Interviewer: The target is the ribonuclease P protein component from Alphaproteobacteria: MKASMKTRKDFLAAARAEKWVGPVMLVQQRDREDANPKVRVGFTASKKVGNAVARNRAKRRLRALSAELLEGSAQPGCDYVWIAKRGTVKAPYWKLRRDGTRALQHLTKACRADKLPAGSTA

The starting design is a 69-residue minibinder: DEEDFDEATLLRMAAVQFAAMEIAAEYGADEVELDVDFDGGDDLDAEVEETTEDGRRVFRMRVRNRPAQ

Here is the predicted structure of the unmutated complex.
């Protein structure tokens, strides 16, 4: 099926999204604030990653990593976007795990910092 | 040689991915794979196909600049 997209509003949301950039991937997170607790996950590959075979491999590796890492740490109501780099295709899996773990630690910490009360003493 | 994405490209990829996730949600999908092949502009077309991989529904989207009409 086909659909037309207008991305102007999503461009603003993307500018506000938290992101972490690493050697073999990039991860973004946004809080949808839509009262739906469901976690949604996206996997993006561009032509810079390589041909269709390379892009499919990169996305499959990121999907496996996402399933491993998000099960225990995903924030309700958030979207996670895993973006492939050229290294996503061939890097040893431990490098993908290292980057993904660092990304989620960063993204979770940034989100909680925004929600902390100003004073900690009552 | 291998360059990181510039900021404008990252913003467009993120915007397209968020829009794709909204479309996928209309079909009840929580996971979407995205291939992007676009230069600029904010008028984009998406082709959506559903497949099953490892017993999971996979929504795969290809997004390109809209052809001139």
């Amino acid at each position: 099926m086909k659909a037309s997209m207008k991305t102007r509003k999503d461009f603003l949301a993307a500018a506000r999204a938290e992101k972490w950039v690493g050697p073999v991937m990039l991860v973004q997170q946004r809080d949808r604030e839509d009262a739906n607790p469901k976690v949604r996950v996206g996997f993006t590959a561009s032509k810079k990653v390589g041909n269709a075979v390379a892009r499919n491999r990169a996305k499959r590796r990121l999907r496996a990593l996402s399933a491993e890492l998000l099960e225990g740490s995903a924030q309700p109501g958030c979207d996670y976007v895993w973006i492939a780099k050229r290294g996503t295709v061939k890097a040893p899996y431990w490098k993908l795990r290292r980057d993904g773990t660092r990304a989620l630690q960063h993204l979770t910490k940034a989100c909680r910092a925004d929600k902390l009360p100003a004073g900690s003493t009552a | 040689d291998e360059e990181d994405f510039d900021e404008a490209t990252l913003l467009r990829m993120a915007a397209v991915q968020f829009a794709a996730m909204e479309i996928a949600a209309e079909y009840g999908a929580d996971e979407v794979e995205l291939d992007v092949d676009f230069d600029g502009g904010d008028d984009l077309d998406a082709e959506v196909e559903e497949t099953t991989e490892d017993g999971r529904r996979v929504f795969r989207m290809r997004v390109r600049n809209r052809p001139a009409q």

Where do they meet?

Designer: The binder's helix lies across a target helix and sheet. Its first strand pairs with target V41 to A45, near several arginines and lysines, and its second pairs with target M1 to M5. All structures and outcomes here come from computation, not measurement.

Interviewer: How do the binder edits A to V at position 14, M to E at position 21, E to A at position 53 and R to H at position 66 alter recognition?

Designer: Predicted recognition worsens greatly. No reliable pose emerges to explain why. Binder M21 originally rests against target R40, V41 and D79, so glutamate might be repelled by D79.

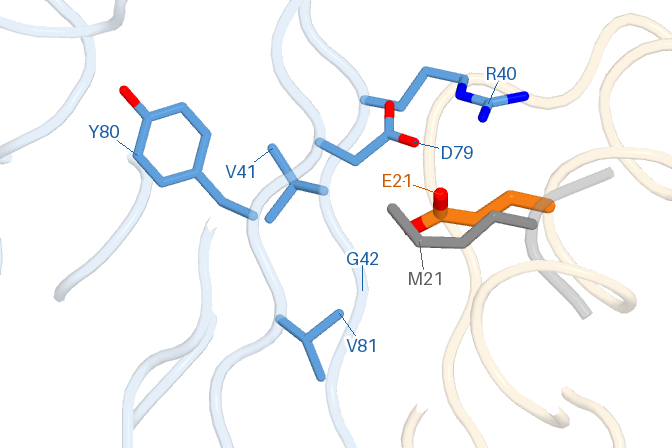
M to E at position 21 near target R40, V41 and D79, with the old side chain gray, the new orange and target residues blue. The close-ups each come from a single predicted structure, whose polar contacts are dashed; the text goes by what most predictions agree on, which may be fewer bonds.

Interviewer: Rate R to K at position 12, V to E at position 32, E to P at position 33 and L to F at position 44: helps, hurts or neutral?

Designer: Hurts, in the prediction. Backbone bonds from position 32 to target V41 and F43 disappear, as do the salt bridges from 33. Proline may distort the pairing strand.

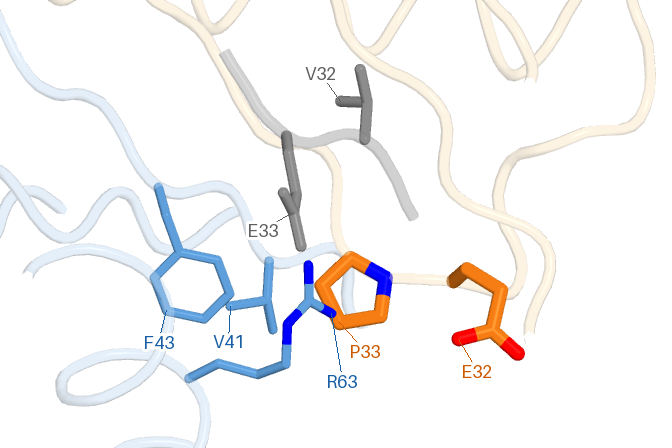
E to P at position 33 and V to E at position 32 near target F43, with the old binder overlaid on the new pose.

Interviewer: In what direction, if any, would M to V at position 13 and D to R at position 37 move binding?

Designer: Downward, as modelled. Valine touches target T44 and I83, but the salt bridge to target K47 is lost. Arginine probably suits that positive neighbourhood poorly.

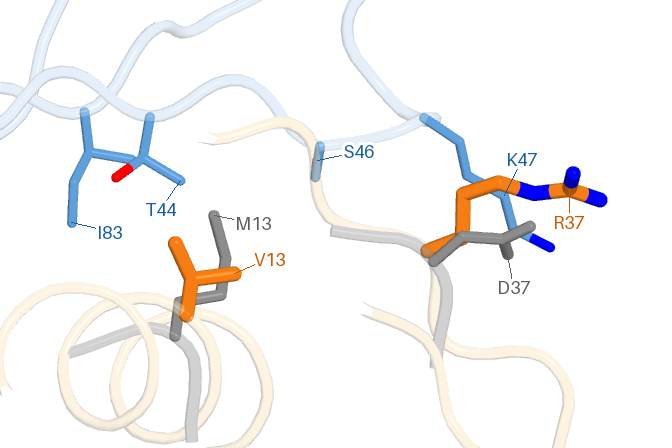
M to V at position 13 and D to R at position 37 near target I83 and K47.

Interviewer: How do L to F at position 10 and A to R at position 19 alter recognition?

Designer: Predicted recognition improves, making this the running best. Phenylalanine keeps target L26 and also reaches K19, Q28 and I83. Where alanine made little contact, arginine lies along target M5 and T7 and forms a salt bridge with D10. Either edit could be responsible.

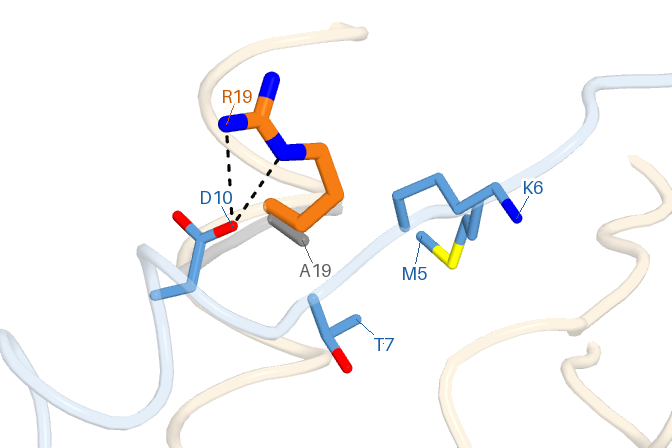
A to R at position 19 near target M5, T7 and D10.

Interviewer: Rate A to L at position 15, V to R at position 16, A to K at position 46 and R to K at position 60.

Designer: They hurt predicted binding badly. Leucine finds no new partners, the other three hold no steady contact, and the backbone bond to target A3 disappears. Loosened strand pairing may contribute.

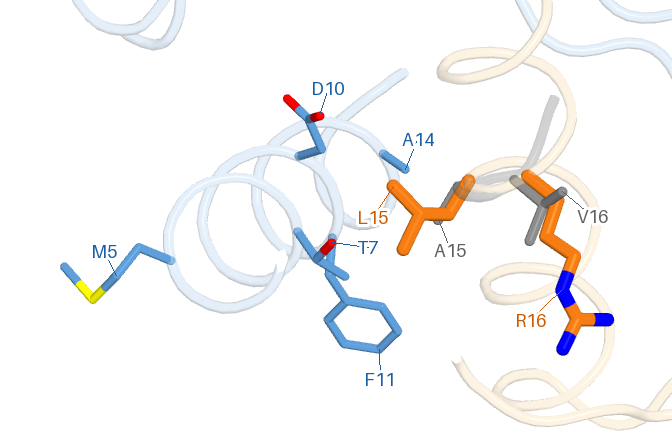
A to L at position 15 and V to R at position 16 near target M5 and F11.

Interviewer: Would E to Q at position 3 and D to E at position 42 move binding?

Designer: It is predicted to stay about level, so neither is kept. Position 3 only grazes the target either way, and 42 loses its salt bridge to target R8 with little apparent cost.

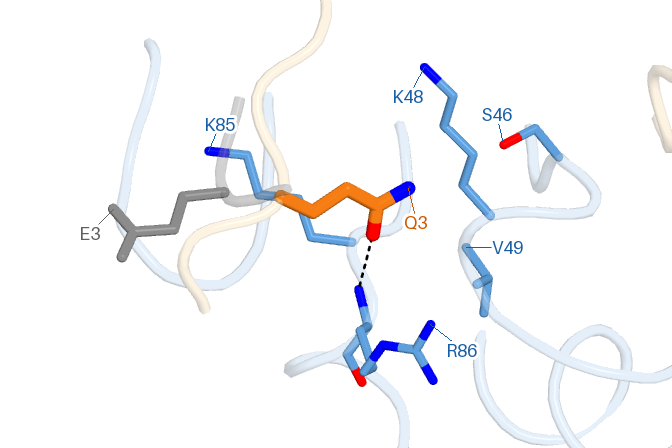
E to Q at position 3 near target K48, K85 and R86.

Interviewer: What happens to recognition with D to W at position 35 and A to V at position 46?

Designer: It worsens in the model. Valine preserves the backbone bond to target A3. Tryptophan leans on target R55 and N56 but gives up salt bridges to R55 and K59, suggesting that charge matters more than bulk here.

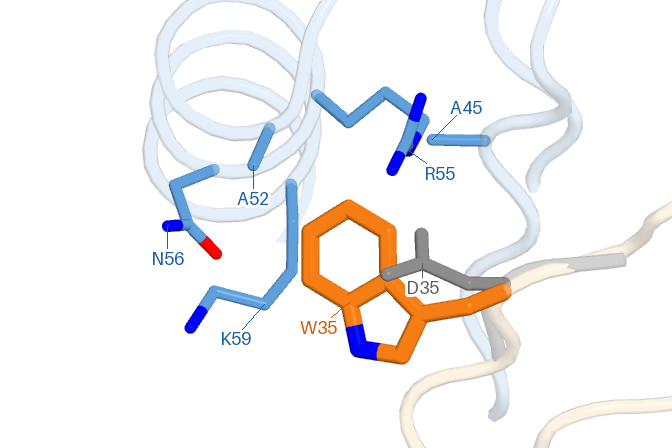
D to W at position 35 near target R55, N56 and K59.

Interviewer: Rate V to I at position 16 with M to D at position 21.

Designer: The pair hurts severely in the prediction, leaving no dependable pose. Both variants with an acid at 21 behave this way, which hints that burying negative charge beside target D79 is costly.

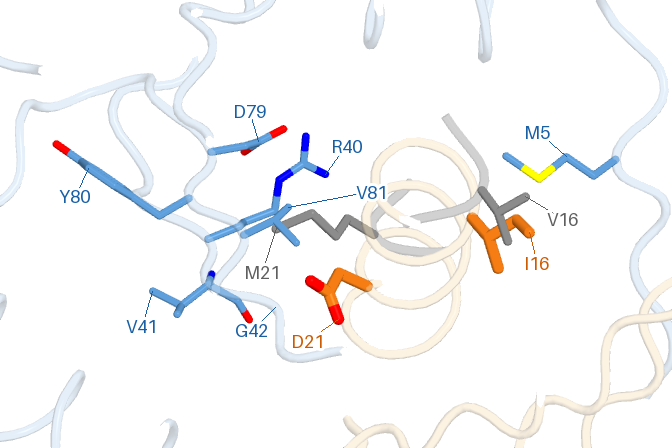
M to D at position 21 and V to I at position 16 near target D79 and M5.

Interviewer: Where does binding go with E to I at position 31, V to L at position 36, F to V at position 38 and R to K at position 57?

Designer: Upward, as computed, and all four join the running best. Isoleucine settles against target V41 and R63, which glutamate only brushed. Leucine retains the contacts with target T44 to S46, while 38 and 57 have no stable partners. Better packing at 31 is plausible, though not isolated.

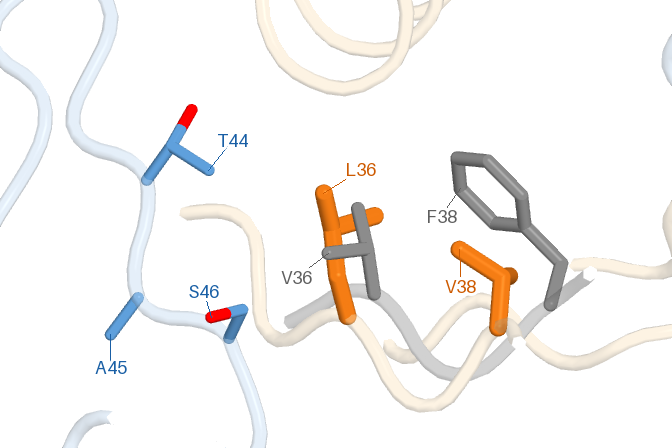
V to L at position 36 and F to V at position 38, with target T44 to S46.

Interviewer: How do E to Y at position 22, E to Q at position 33, A to E at position 46 and E to F at position 53 alter recognition?

Designer: Predicted recognition worsens. Salt bridges vanish from position 22 to target R30 and R40, and from 33 and 53 to target R63. The backbone bond to target A3 goes too. These arginines seem to prefer acidic partners.

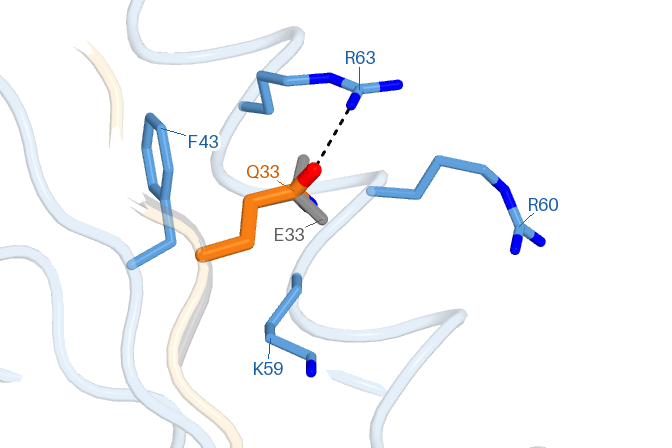
E to Q at position 33 near target F43, K59 and R63.

Interviewer: Rate F to Y at position 18, M to L at position 21, E to D at position 33 and D to E at position 45.

Designer: Roughly neutral in the model, and none is kept. Tyrosine adds a hydrogen bond to target Q28, leucine still meets target R40 and D79, and aspartate keeps the bridge to target R63. Position 45 stays peripheral. Conserved chemistry probably explains the tolerance.

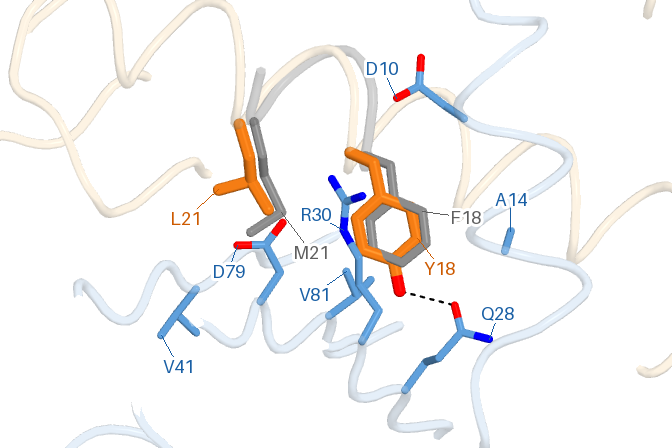
F to Y at position 18 and M to L at position 21 near target Q28 and D79.

Interviewer: Which way, if any, would L to T at position 11, M to L at position 13, V to W at position 32 and D to N at position 35 move binding?

Designer: Downward, by prediction. Tryptophan adds packing on target R40 to G42, but threonine loses target F11 and A14, and asparagine gives up the salt bridge to target R55. Those losses may outweigh the gain.

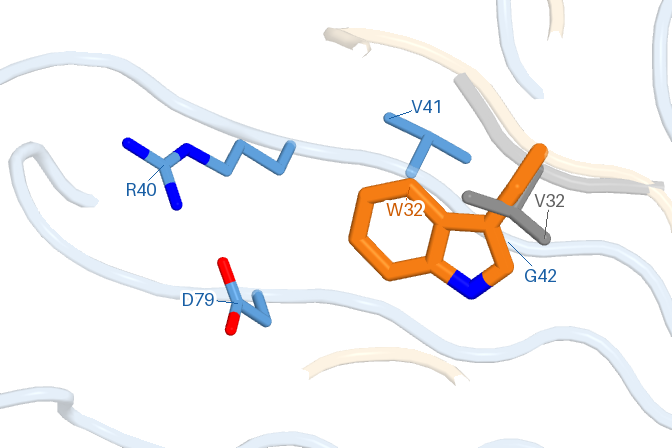
V to W at position 32 near target R40, V41 and G42.

Interviewer: Do A to S at position 14 and E to R at position 47 alter recognition?

Designer: Predicted recognition is essentially unchanged, so the running best stands. Position 47 still only skims target M1 and K2. Serine gains a hydrogen bond to target Q28, perhaps merely replacing one with water.

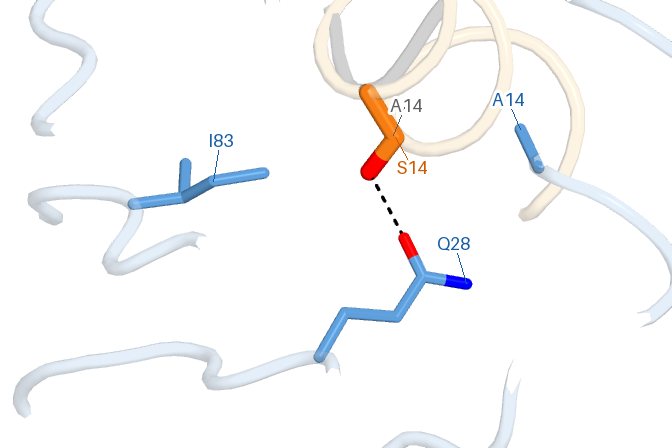
A to S at position 14 near target Q28 and I83.

Interviewer: Rate A to L at position 8, F to Y at position 18, I to S at position 31 and R to T at position 60.

Designer: They hurt modelled binding greatly. Leucine gains target F11, and tyrosine repeats its contacts from the earlier neutral variant. Suspicion falls on serine, which surrenders packing against target V41 and R63, though its effect is not isolated.

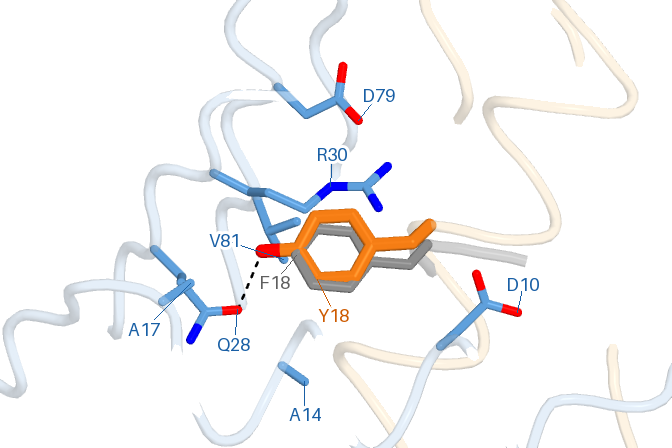
F to Y at position 18 near target Q28, R30 and V81.

Interviewer: Where would E to T at position 3, L to Q at position 11, E to L at position 33 and L to I at position 34 take binding?

Designer: Downward, in the prediction. Isoleucine preserves strand pairing, but threonine loses target K85 and R86, glutamine loses target F11, and leucine cannot form the salt bridge to target R63. Again, a polar residue at 11 seems a poor match for that nonpolar patch.

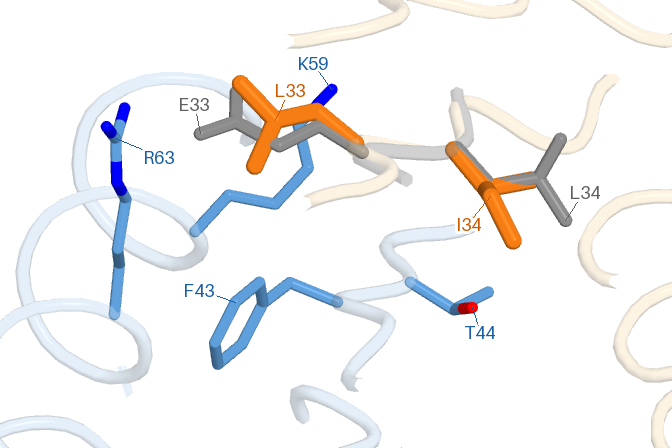
L to I at position 34 and E to L at position 33 near target F43, T44 and R63.

Interviewer: How does E to Q at position 3, alone, alter recognition?

Designer: Predicted recognition improves, and this becomes the running best. Glutamine keeps glutamate's contacts with target K85 and R86 and adds hydrogen bonds to target K85 and the K48 backbone. Its amide can donate hydrogen bonds as well as accept them, which may suit this site. Its earlier neutral showing came with another edit and a different background.

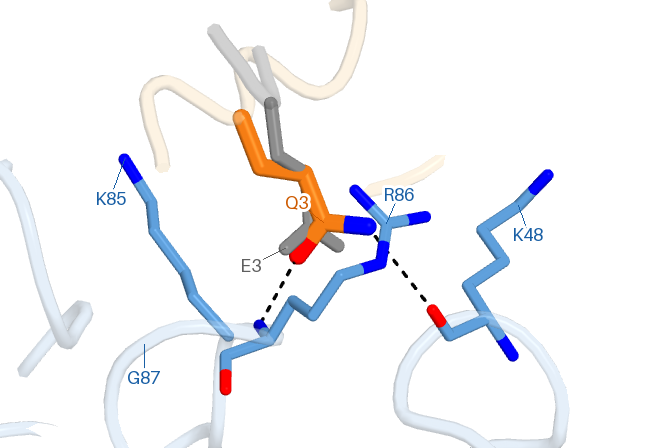
E to Q at position 3 beside target K48, K85 and R86.

Interviewer: Rate A to D at position 25, D to A at position 30, I to A at position 31 and V to L at position 63.

Designer: They hurt computed binding heavily. The new aspartate bridges to target K38 and R40, but position 30 loses its own bridge to K38 and its backbone bond to target V41, while 31 lets go of target R63. The entry to the first strand appears sensitive.

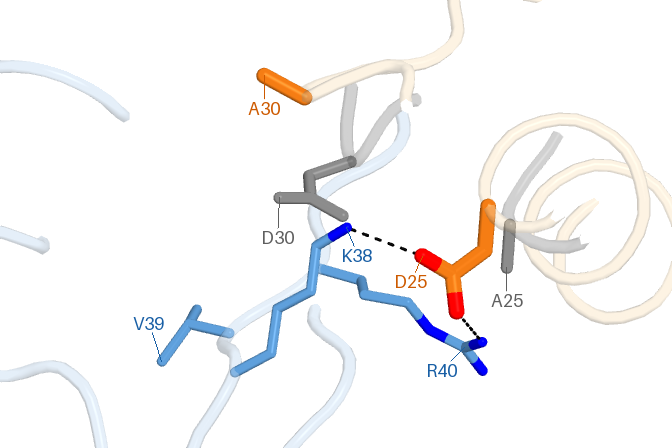
D to A at position 30 and A to D at position 25 near target K38 and R40.

Interviewer: In what direction, if any, would D to E at position 42 alone move binding?

Designer: Predicted binding stays put, and the edit is dropped. Both acids only brush target M5 and K6, so the extra length seems to offer little.

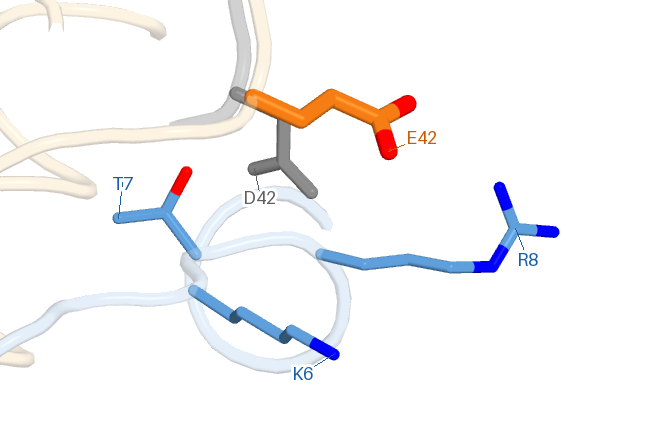
D to E at position 42 near target K6, T7 and R8.

Interviewer: How do L to Y at position 44 and V to S at position 48 alter recognition?

Designer: Modelled recognition worsens. Backbone bonds to target M5 and M1 disappear, along with valine's packing on M1. Side chains probably help hold this strand where its backbone can pair.

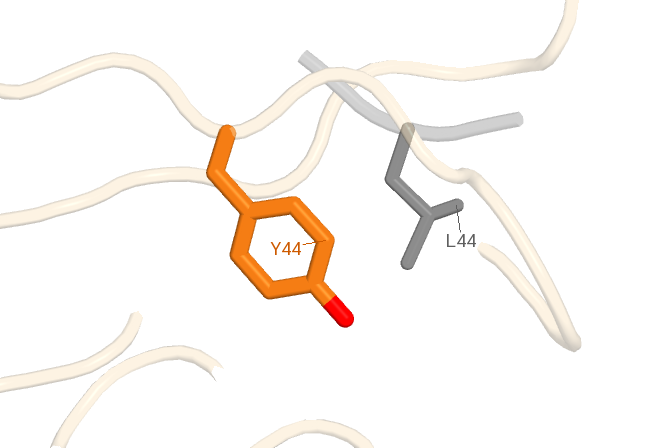
L to Y at position 44, with the old binder overlaid on the new pose and no target residue close enough to draw.

Interviewer: Which design is best overall?

Designer: The one carrying Q3, F10, R19, I31, L36, V38 and K57: DEQDFDEATFLRMAAVQFRAMEIAAEYGADIVELDLDVDGGDDLDAEVEETTEDGRKVFRMRVRNRPAQ

It is predicted to be far better than the start, with a confidently modelled interface.

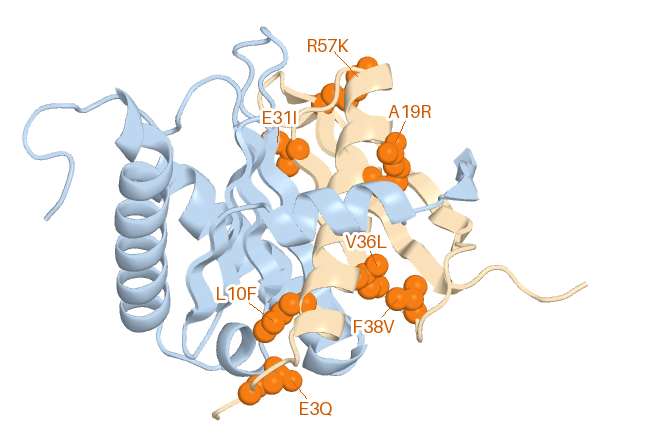
The final complex, with the target pale blue, the binder pale orange and changed side chains as orange spheres.

Interviewer: What does this target want from a binder?

Designer: The predictions favor two paired strands: binder positions 30, 32, 34 and 36 along target V41 to K47, and 44, 46 and 48 along target M1 to M5. They favor nonpolar side chains at binder 11, 21 and 31, and aromatic rings at 10 and 18. Acids at 22, 30, 33, 35, 37 and 53 meet the target's positive residues, binder R19 meets target D10, and binder Q3 bonds to the target backbone.

They disfavor acids at 21, polar replacements at 11, small residues at 31, removing acids from the first strand and anything that disrupts strand pairing. Most edits come in groups, so these individual preferences remain inferences.